Changing a nanobody against ribosomal protein uL23

The target is large ribosomal subunit protein uL23 from a Chloroflexota bacterium: MSRSAAEVILGPVISEKSYAQSQLRKYTFRVAPDASKPEIARAIEEHYEAQGVKVESVNTLHVRGKDKRLGMRGAPGRTKNWKKAVVTLAEGQNLPDLFGSL

The binder starts as this nanobody, numbered sequentially along its chain: QVQLVESGGGLVQAEGSLRLSCLVSGDASGALEAGWYRQAPGKQREFVARITVSGKTDYADSVRGRFTISKDNSKKTLYLQMGSLQPEDTAVYYCRLKAFRDYWGQGTQVTVSS

This is the structural model for those sequences.
Amino acid sequence: MSRSAAEVILGPVISEKSYAQSQLRKYTFRVAPDASKPEIARAIEEHYEAQGVKVESVNTLHVRGKDKRLGMRGAPGRTKNWKKAVVTLAEGQNLPDLFGSL
Amino acid sequence: QVQLVESGGGLVQAEGSLRLSCLVSGDASGALEAGWYRQAPGKQREFVARITVSGKTDYADSVRGRFTISKDNSKKTLYLQMGSLQPEDTAVYYCRLKAFRDYWGQGTQVTVSS
């Protein structure tokens, strides 16, 4: 019935802003464009279930694709639209690292 | 500060084996996956293998069945077991950790002679 967490959470947003926010328990992800806030929260908690991660809030933003030239001399085109989610964890929690450490 | 230190490279004959290690130190909170990439002289860096937090693995077609990625959580170490090595596997191998920053190691040379 529900799709897997990997289908909802597509990857981290890698930027200096997202890194700075991660220091405040706010983690920025690319998510499926049709994912709802409750679905995103559930996906994060399911992905980190063994570590007991609890989501306090989710804020989403639709990101419009950027205009670009396709190919070396190609016609104008546009990168795909995507959805950004900023997930805030409950007080006293951080996302674990790859090895399960907090 | 996150540091990635690769080791285990060297010279090996064709059909030989090597195990690469990548020791991860520092605060890598939020890392979703890690992996190995390689770069031969004059070529672009290419994907070799990756492993997620949950242990799911994926491999480039050119190494599938010959290489195995793994991790040891207690030692905070990522491994790449390379078997049936061929001269075309010669490259500098890099460890990568994908968190809210992208971290790369310094690389370790693997040279496979015929």

All structures here, and all judgments of whether a change strengthens, weakens or preserves binding, are computed rather than measured.

The first trial changes the binder at three sites: S29R and A34W in CDR1 and F100Q in CDR3. The starting design, our first reference, has no reliable placement on the target, so the old residues have no assignable contacts. Predicted binding is weaker. The variant cannot be placed either, leaving no structural explanation.

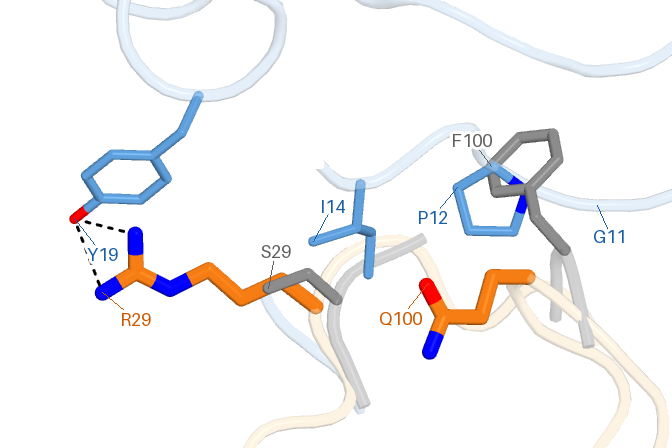
Binder changes F100Q and S29R near target G11, P12, I14 and Y19, with old side chains gray, new ones orange and target residues blue. In every panel, a dashed line is a polar contact in that particular model; the discussion ignores those that don't recur across predictions.

The next trial pairs A31V in CDR1 with A99T in CDR3, replacing two alanines with no known partners. The pair is expected to hurt. The binding mode stays uncertain, so neither branched side chain can be singled out.

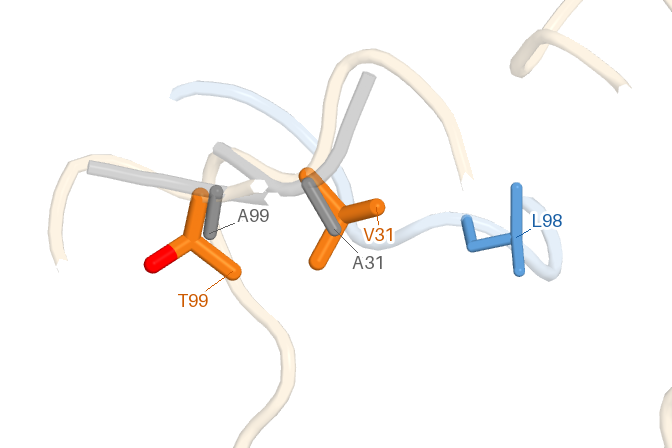
Binder changes A31V and A99T, with target L98.

S54L replaces a small polar CDR2 residue, again without assignable contacts. This change is predicted to boost binding greatly and becomes the reference. The nanobody now has a well-defined placement, with L54 against target I9, G11, F29, H47 and Y48. Leucine probably anchors the loop by burying itself in this largely nonpolar patch, which serine is too short and polar to fill.

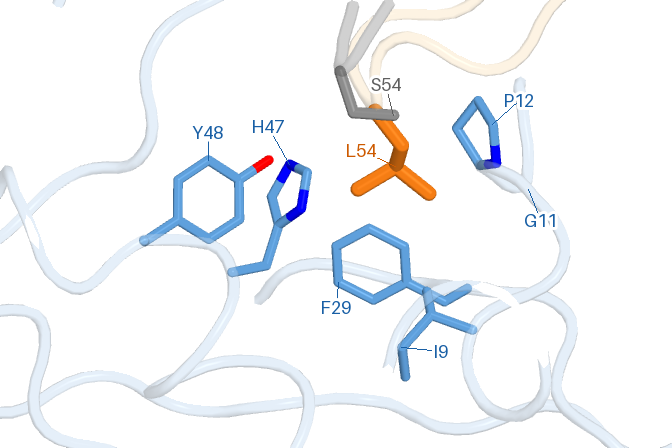
Binder change S54L, with target I9, G11, P12, F29, H47 and Y48.

A34D alters a CDR1 alanine that only grazes target L98. It is predicted to be strongly deleterious, and the binder no longer settles into a clear position. A carboxylate may be costly beside a leucine, or may disturb the nanobody itself. A faint contact does not make a position free to change.

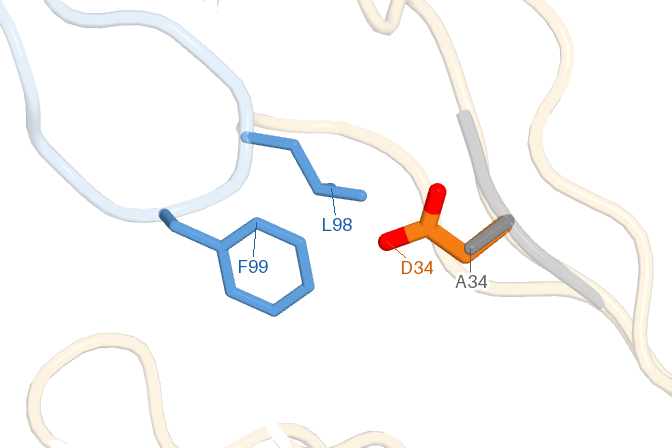
Binder change A34D, with target L98 and F99.

I51M, in CDR2, changes another residue that just brushes target L98. Predicted binding is weaker. Methionine makes the same marginal contact, so the interface offers no explanation; the branched isoleucine may support the loop better.

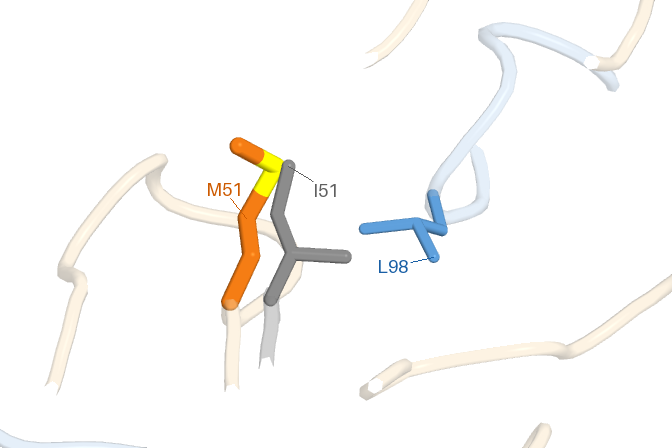
Binder change I51M, with target L98.

The following trial combines G30P and L54D. In the reference, the CDR1 glycine's backbone hydrogen-bonds to target D97, while L54 occupies the patch around target F29 and Y48. The pair is predicted to destabilize the complex. D54 finds no lasting partner, and the binder shifts: P30 meets target F29, Y48 and L102, while binder L32 and T52 leave target P12. Putting a charge in place of the leucine is a likely cause, though proline may contribute.

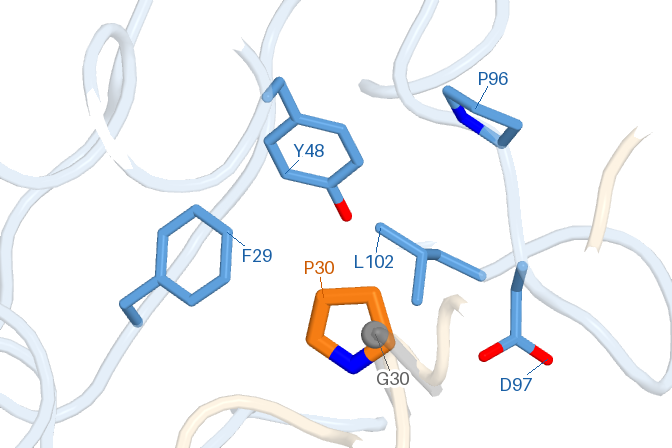
Binder change G30P, with target F29, Y48, P96, D97 and L102.

E33W, T52M and A99Y together alter all three CDRs. Binder T52 rests on target P12, E33 lightly touches target I14 and L98, and A99 skims target I14. The combination is expected to hurt. The binder moves, bringing Y99 onto target G11, P12 and F29, while W33 and M52 hardly reach target L98. Binder L32 loses target P12 and I14, suggesting that the added bulk displaces useful contacts.

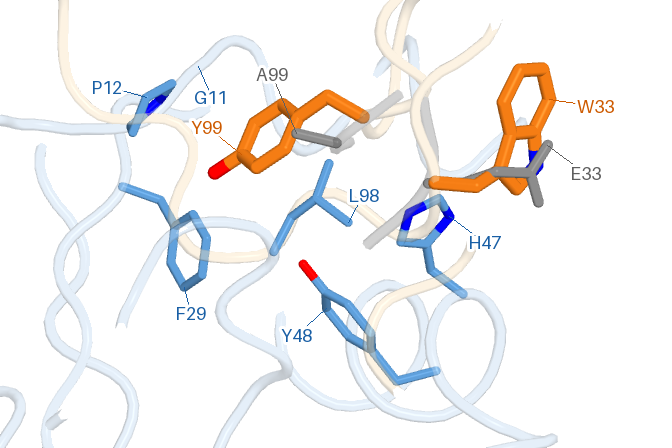
Binder changes A99Y and E33W, with target G11, P12, F29, H47, Y48 and L98.

L32S shortens the CDR1 leucine that lies across target P12 and I14. It is predicted to diminish binding sharply, and no dependable placement remains. Because the change is made alone, it is good evidence that L32 is a second hydrophobic anchor, covering a surface that serine cannot.

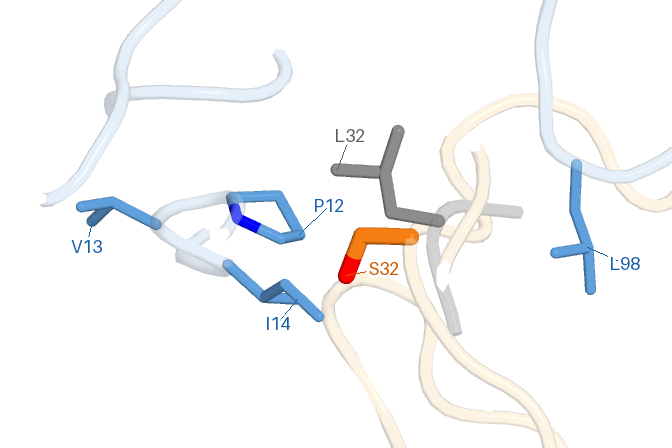
Binder change L32S, with target P12, V13, I14 and L98.

V53W enlarges a CDR2 valine that contacts target P12, D97 and L98. The change is predicted to be deleterious. Tryptophan lands on target I9, H47 and Y48, part of the patch used by binder L54, and the nanobody shifts. Some contacts form, but binder L32 loses target I14 and binder T52 loses target P12. The ring is probably too large for the valine's site.

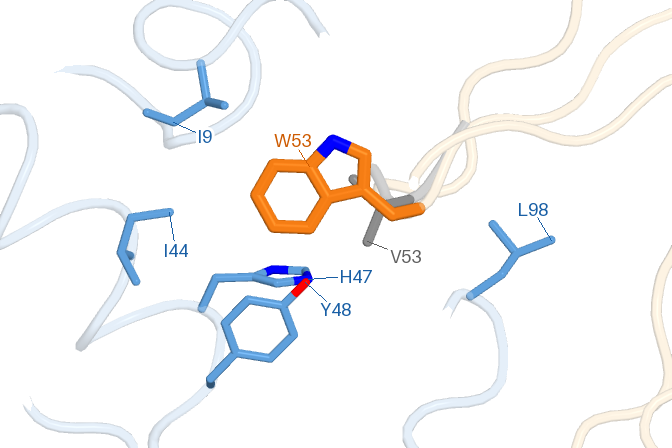
Binder change V53W, with target I9, I44, H47, Y48 and L98.

The next trial brings back A31V, this time with T52Y. Binder A31 makes a backbone-to-backbone hydrogen bond with target L98, and binder T52 touches target P12. Predicted binding is stronger, and both changes enter the reference. V31 keeps the bond and adds side-chain contact with L98, while Y52 spreads along target L10, G11 and P12. The extra buried surface seems to outweigh the loss of binder G30's bond to target D97 and binder L32's contact with target I14. The credit cannot be divided between the two.

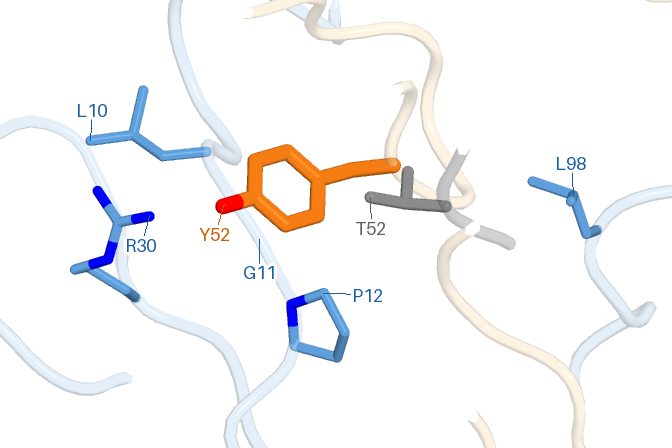
Binder change T52Y, with target L10, G11, P12, R30 and L98.

A28F and F100N add a ring to CDR1 and remove one from CDR3. Binder A28 has only glancing contact with target D97 and F99, whereas binder F100 lies against target S15, E16 and Y19. The pair is predicted to destabilize the complex severely. F28 reaches target F99, and CDR1 gains other contacts, but N100 retains only target Y19. Losing the ring at position 100 may be the cost, although F28 could also be responsible.

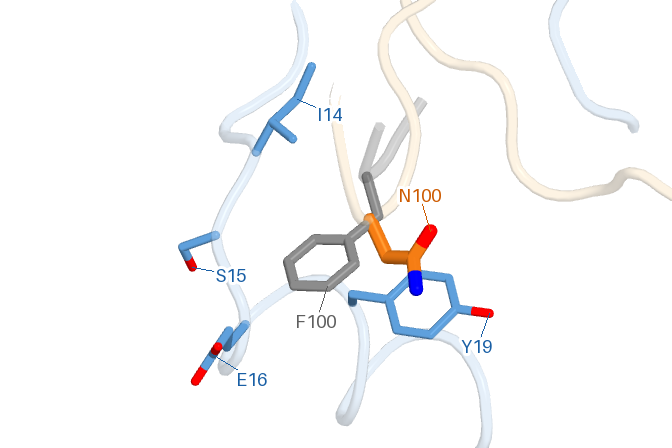
Binder change F100N, with target I14, S15, E16 and Y19.

G55D and F100H replace a CDR2 glycine that scarcely meets target A6 and the same CDR3 phenylalanine beside target S15, E16 and Y19. They are expected to help, and the reference takes both. D55 lies against target H47, and H100 stays on target Y19 while hydrogen-bonding to target E16. Binder L32 regains target I14, and binder L54 adds target A5. Histidine plausibly suits this partly polar site by offering both a ring and a hydrogen bond donor, but its effect is not separated from that of D55.

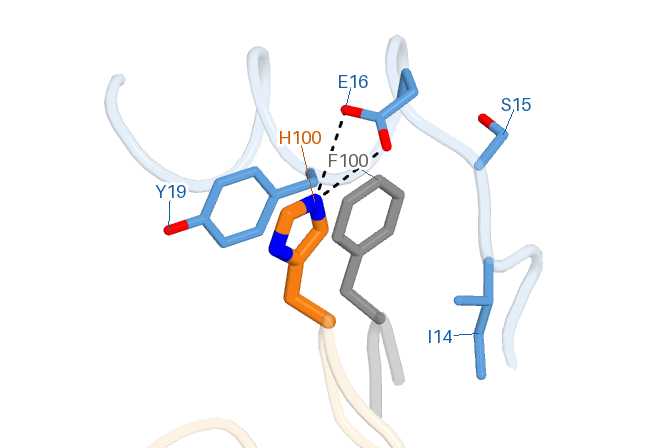
Binder change F100H, with target I14, S15, E16 and Y19.

The next trial makes G30M, V53I and D102E. In this reference, binder G30 grazes target D97, V53 loosely borders target F29, Y48 and P96 through L98, and D102 in CDR3 has no regular partner. The set is predicted to stabilize the complex and is carried forward. M30 reaches target Y27, L95 and D97, I53 settles on target P12 and D97, and E102 remains out of contact. Binder V31 and I51 also engage target D97 through F99 more closely, though binder H100 loses its bond to target E16. Modest nonpolar growth probably fills gaps here without the displacement seen with W53.

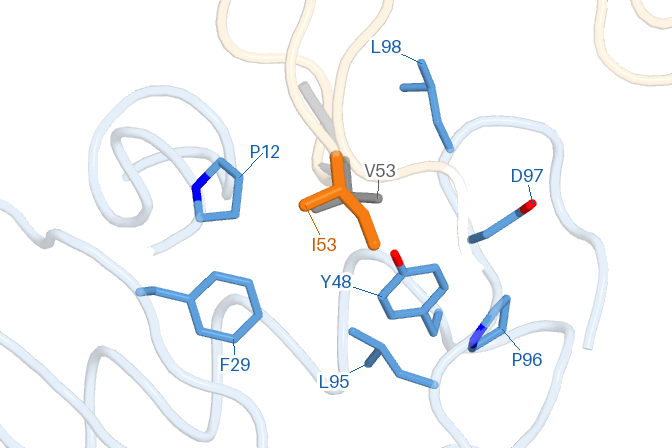
Binder change V53I, with target P12, F29, Y48, L95, P96, D97 and L98.

L32W and L54E change the leucine on target P12 and I14 and the leucine on target A5, I9, F29, H47 and Y48. Predicted binding is much weaker, and the variant has no trustworthy placement. Tryptophan may crowd the first site, while glutamate, like aspartate earlier, brings charge to the nonpolar second one. Either could account for the result.

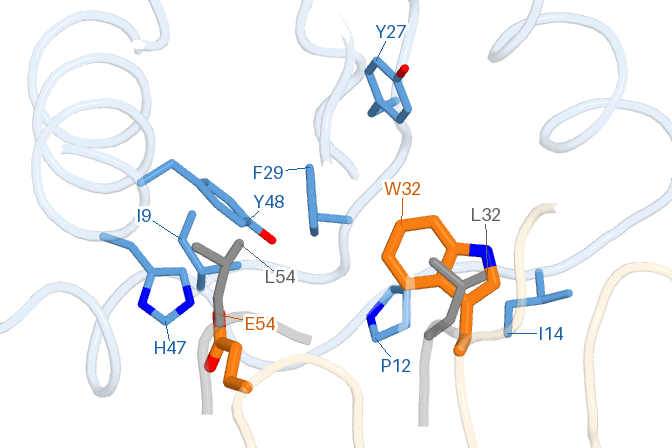
Binder changes L54E and L32W, with target I9, P12, I14, Y27, F29, H47 and Y48.

V31I and Y52M come next. Binder V31 hydrogen-bonds through its backbone to target D97 and L98 and nestles against target L98 and F99; binder Y52 covers target G11 and P12. The pair is predicted to diminish binding. I31 keeps all the valine's contacts, but M52 holds only target P12, and binder L97 leaves target F99. Reduced coverage at position 52 is a plausible cause. Binder K56 and H100 gain hydrogen bonds, a reminder that more bonds need not mean a better design.

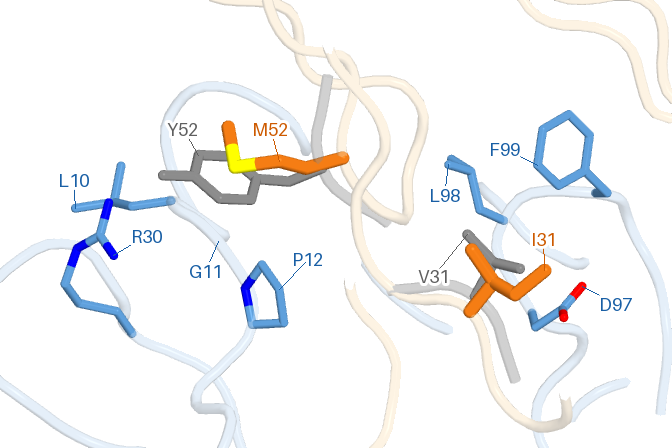
Binder changes V31I and Y52M, with target L10, G11, P12, R30, D97, L98 and F99.

Y52F and K56D remove the hydroxyl from the tyrosine on target G11 and P12 and reverse the charge of a CDR2 lysine lying along target A6 and L10. They are expected to hurt considerably. F52 keeps only target P12, D56 keeps only target A6, and binder M30 loses target D97. Both new side chains are shorter, and D56 places a second negative charge beside binder D55; lost reach and charge may each matter.

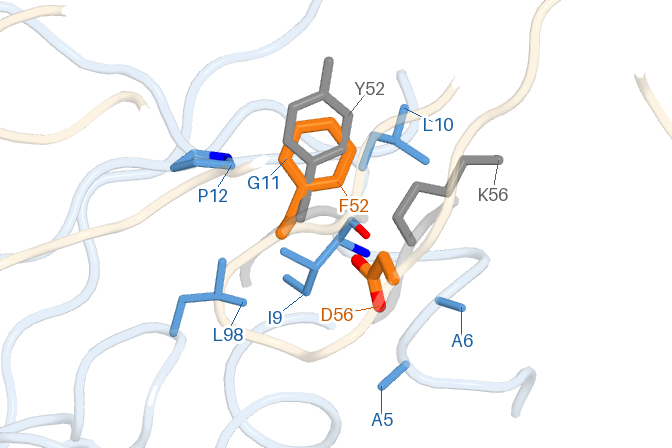
Binder changes Y52F and K56D, with target A5, A6, I9, L10, G11, P12 and L98.

The best design overall carries G30M, A31V, T52Y, V53I, S54L, G55D, F100H and D102E. Its interface is modelled with confidence, and its predicted binding is far stronger than that of the start: QVQLVESGGGLVQAEGSLRLSCLVSGDASMVLEAGWYRQAPGKQREFVARIYILDKTDYADSVRGRFTISKDNSKKTLYLQMGSLQPEDTAVYYCRLKAHREYWGQGTQVTVSS

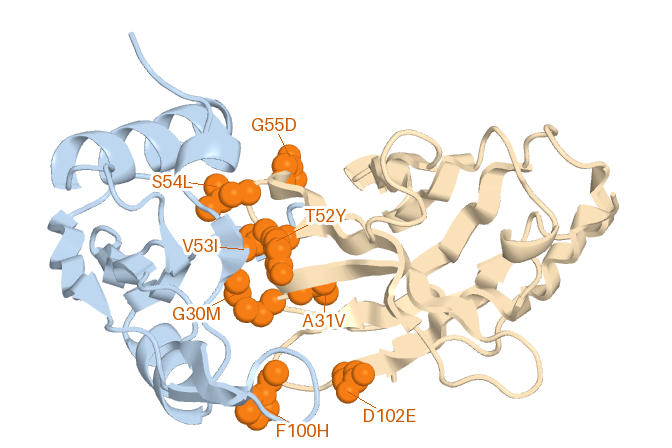
The final complex, with the target pale blue, the binder pale orange and side chains that differ from the start as orange spheres.

The predictions favor a binder that covers this target's nonpolar patches with medium-sized hydrophobic side chains. The clearest cases, each tested alone, are leucine at binder position 54, against target I9, F29, H47 and Y48, and leucine at 32, over target P12 and I14. The target's loop from L95 to F99 takes methionine at 30, valine at 31 with its backbone hydrogen bonds, and isoleucine at 51 and 53. Binder V24, K71, N73 and L97 also gather around target F99.

On evidence from combined changes, the predictions also favor tyrosine at binder position 52 along target G11 and P12, a long lysine at 56 beside target A6 and L10, and a ring such as histidine at 100 against target Y19. Aspartate is accommodated at 55, next to target H47. They argue against acidic residues at 34, 54 and probably 56, against serine at 32 or 54, and against tryptophan at 53 and possibly 32, where bulk appears to disturb the fit.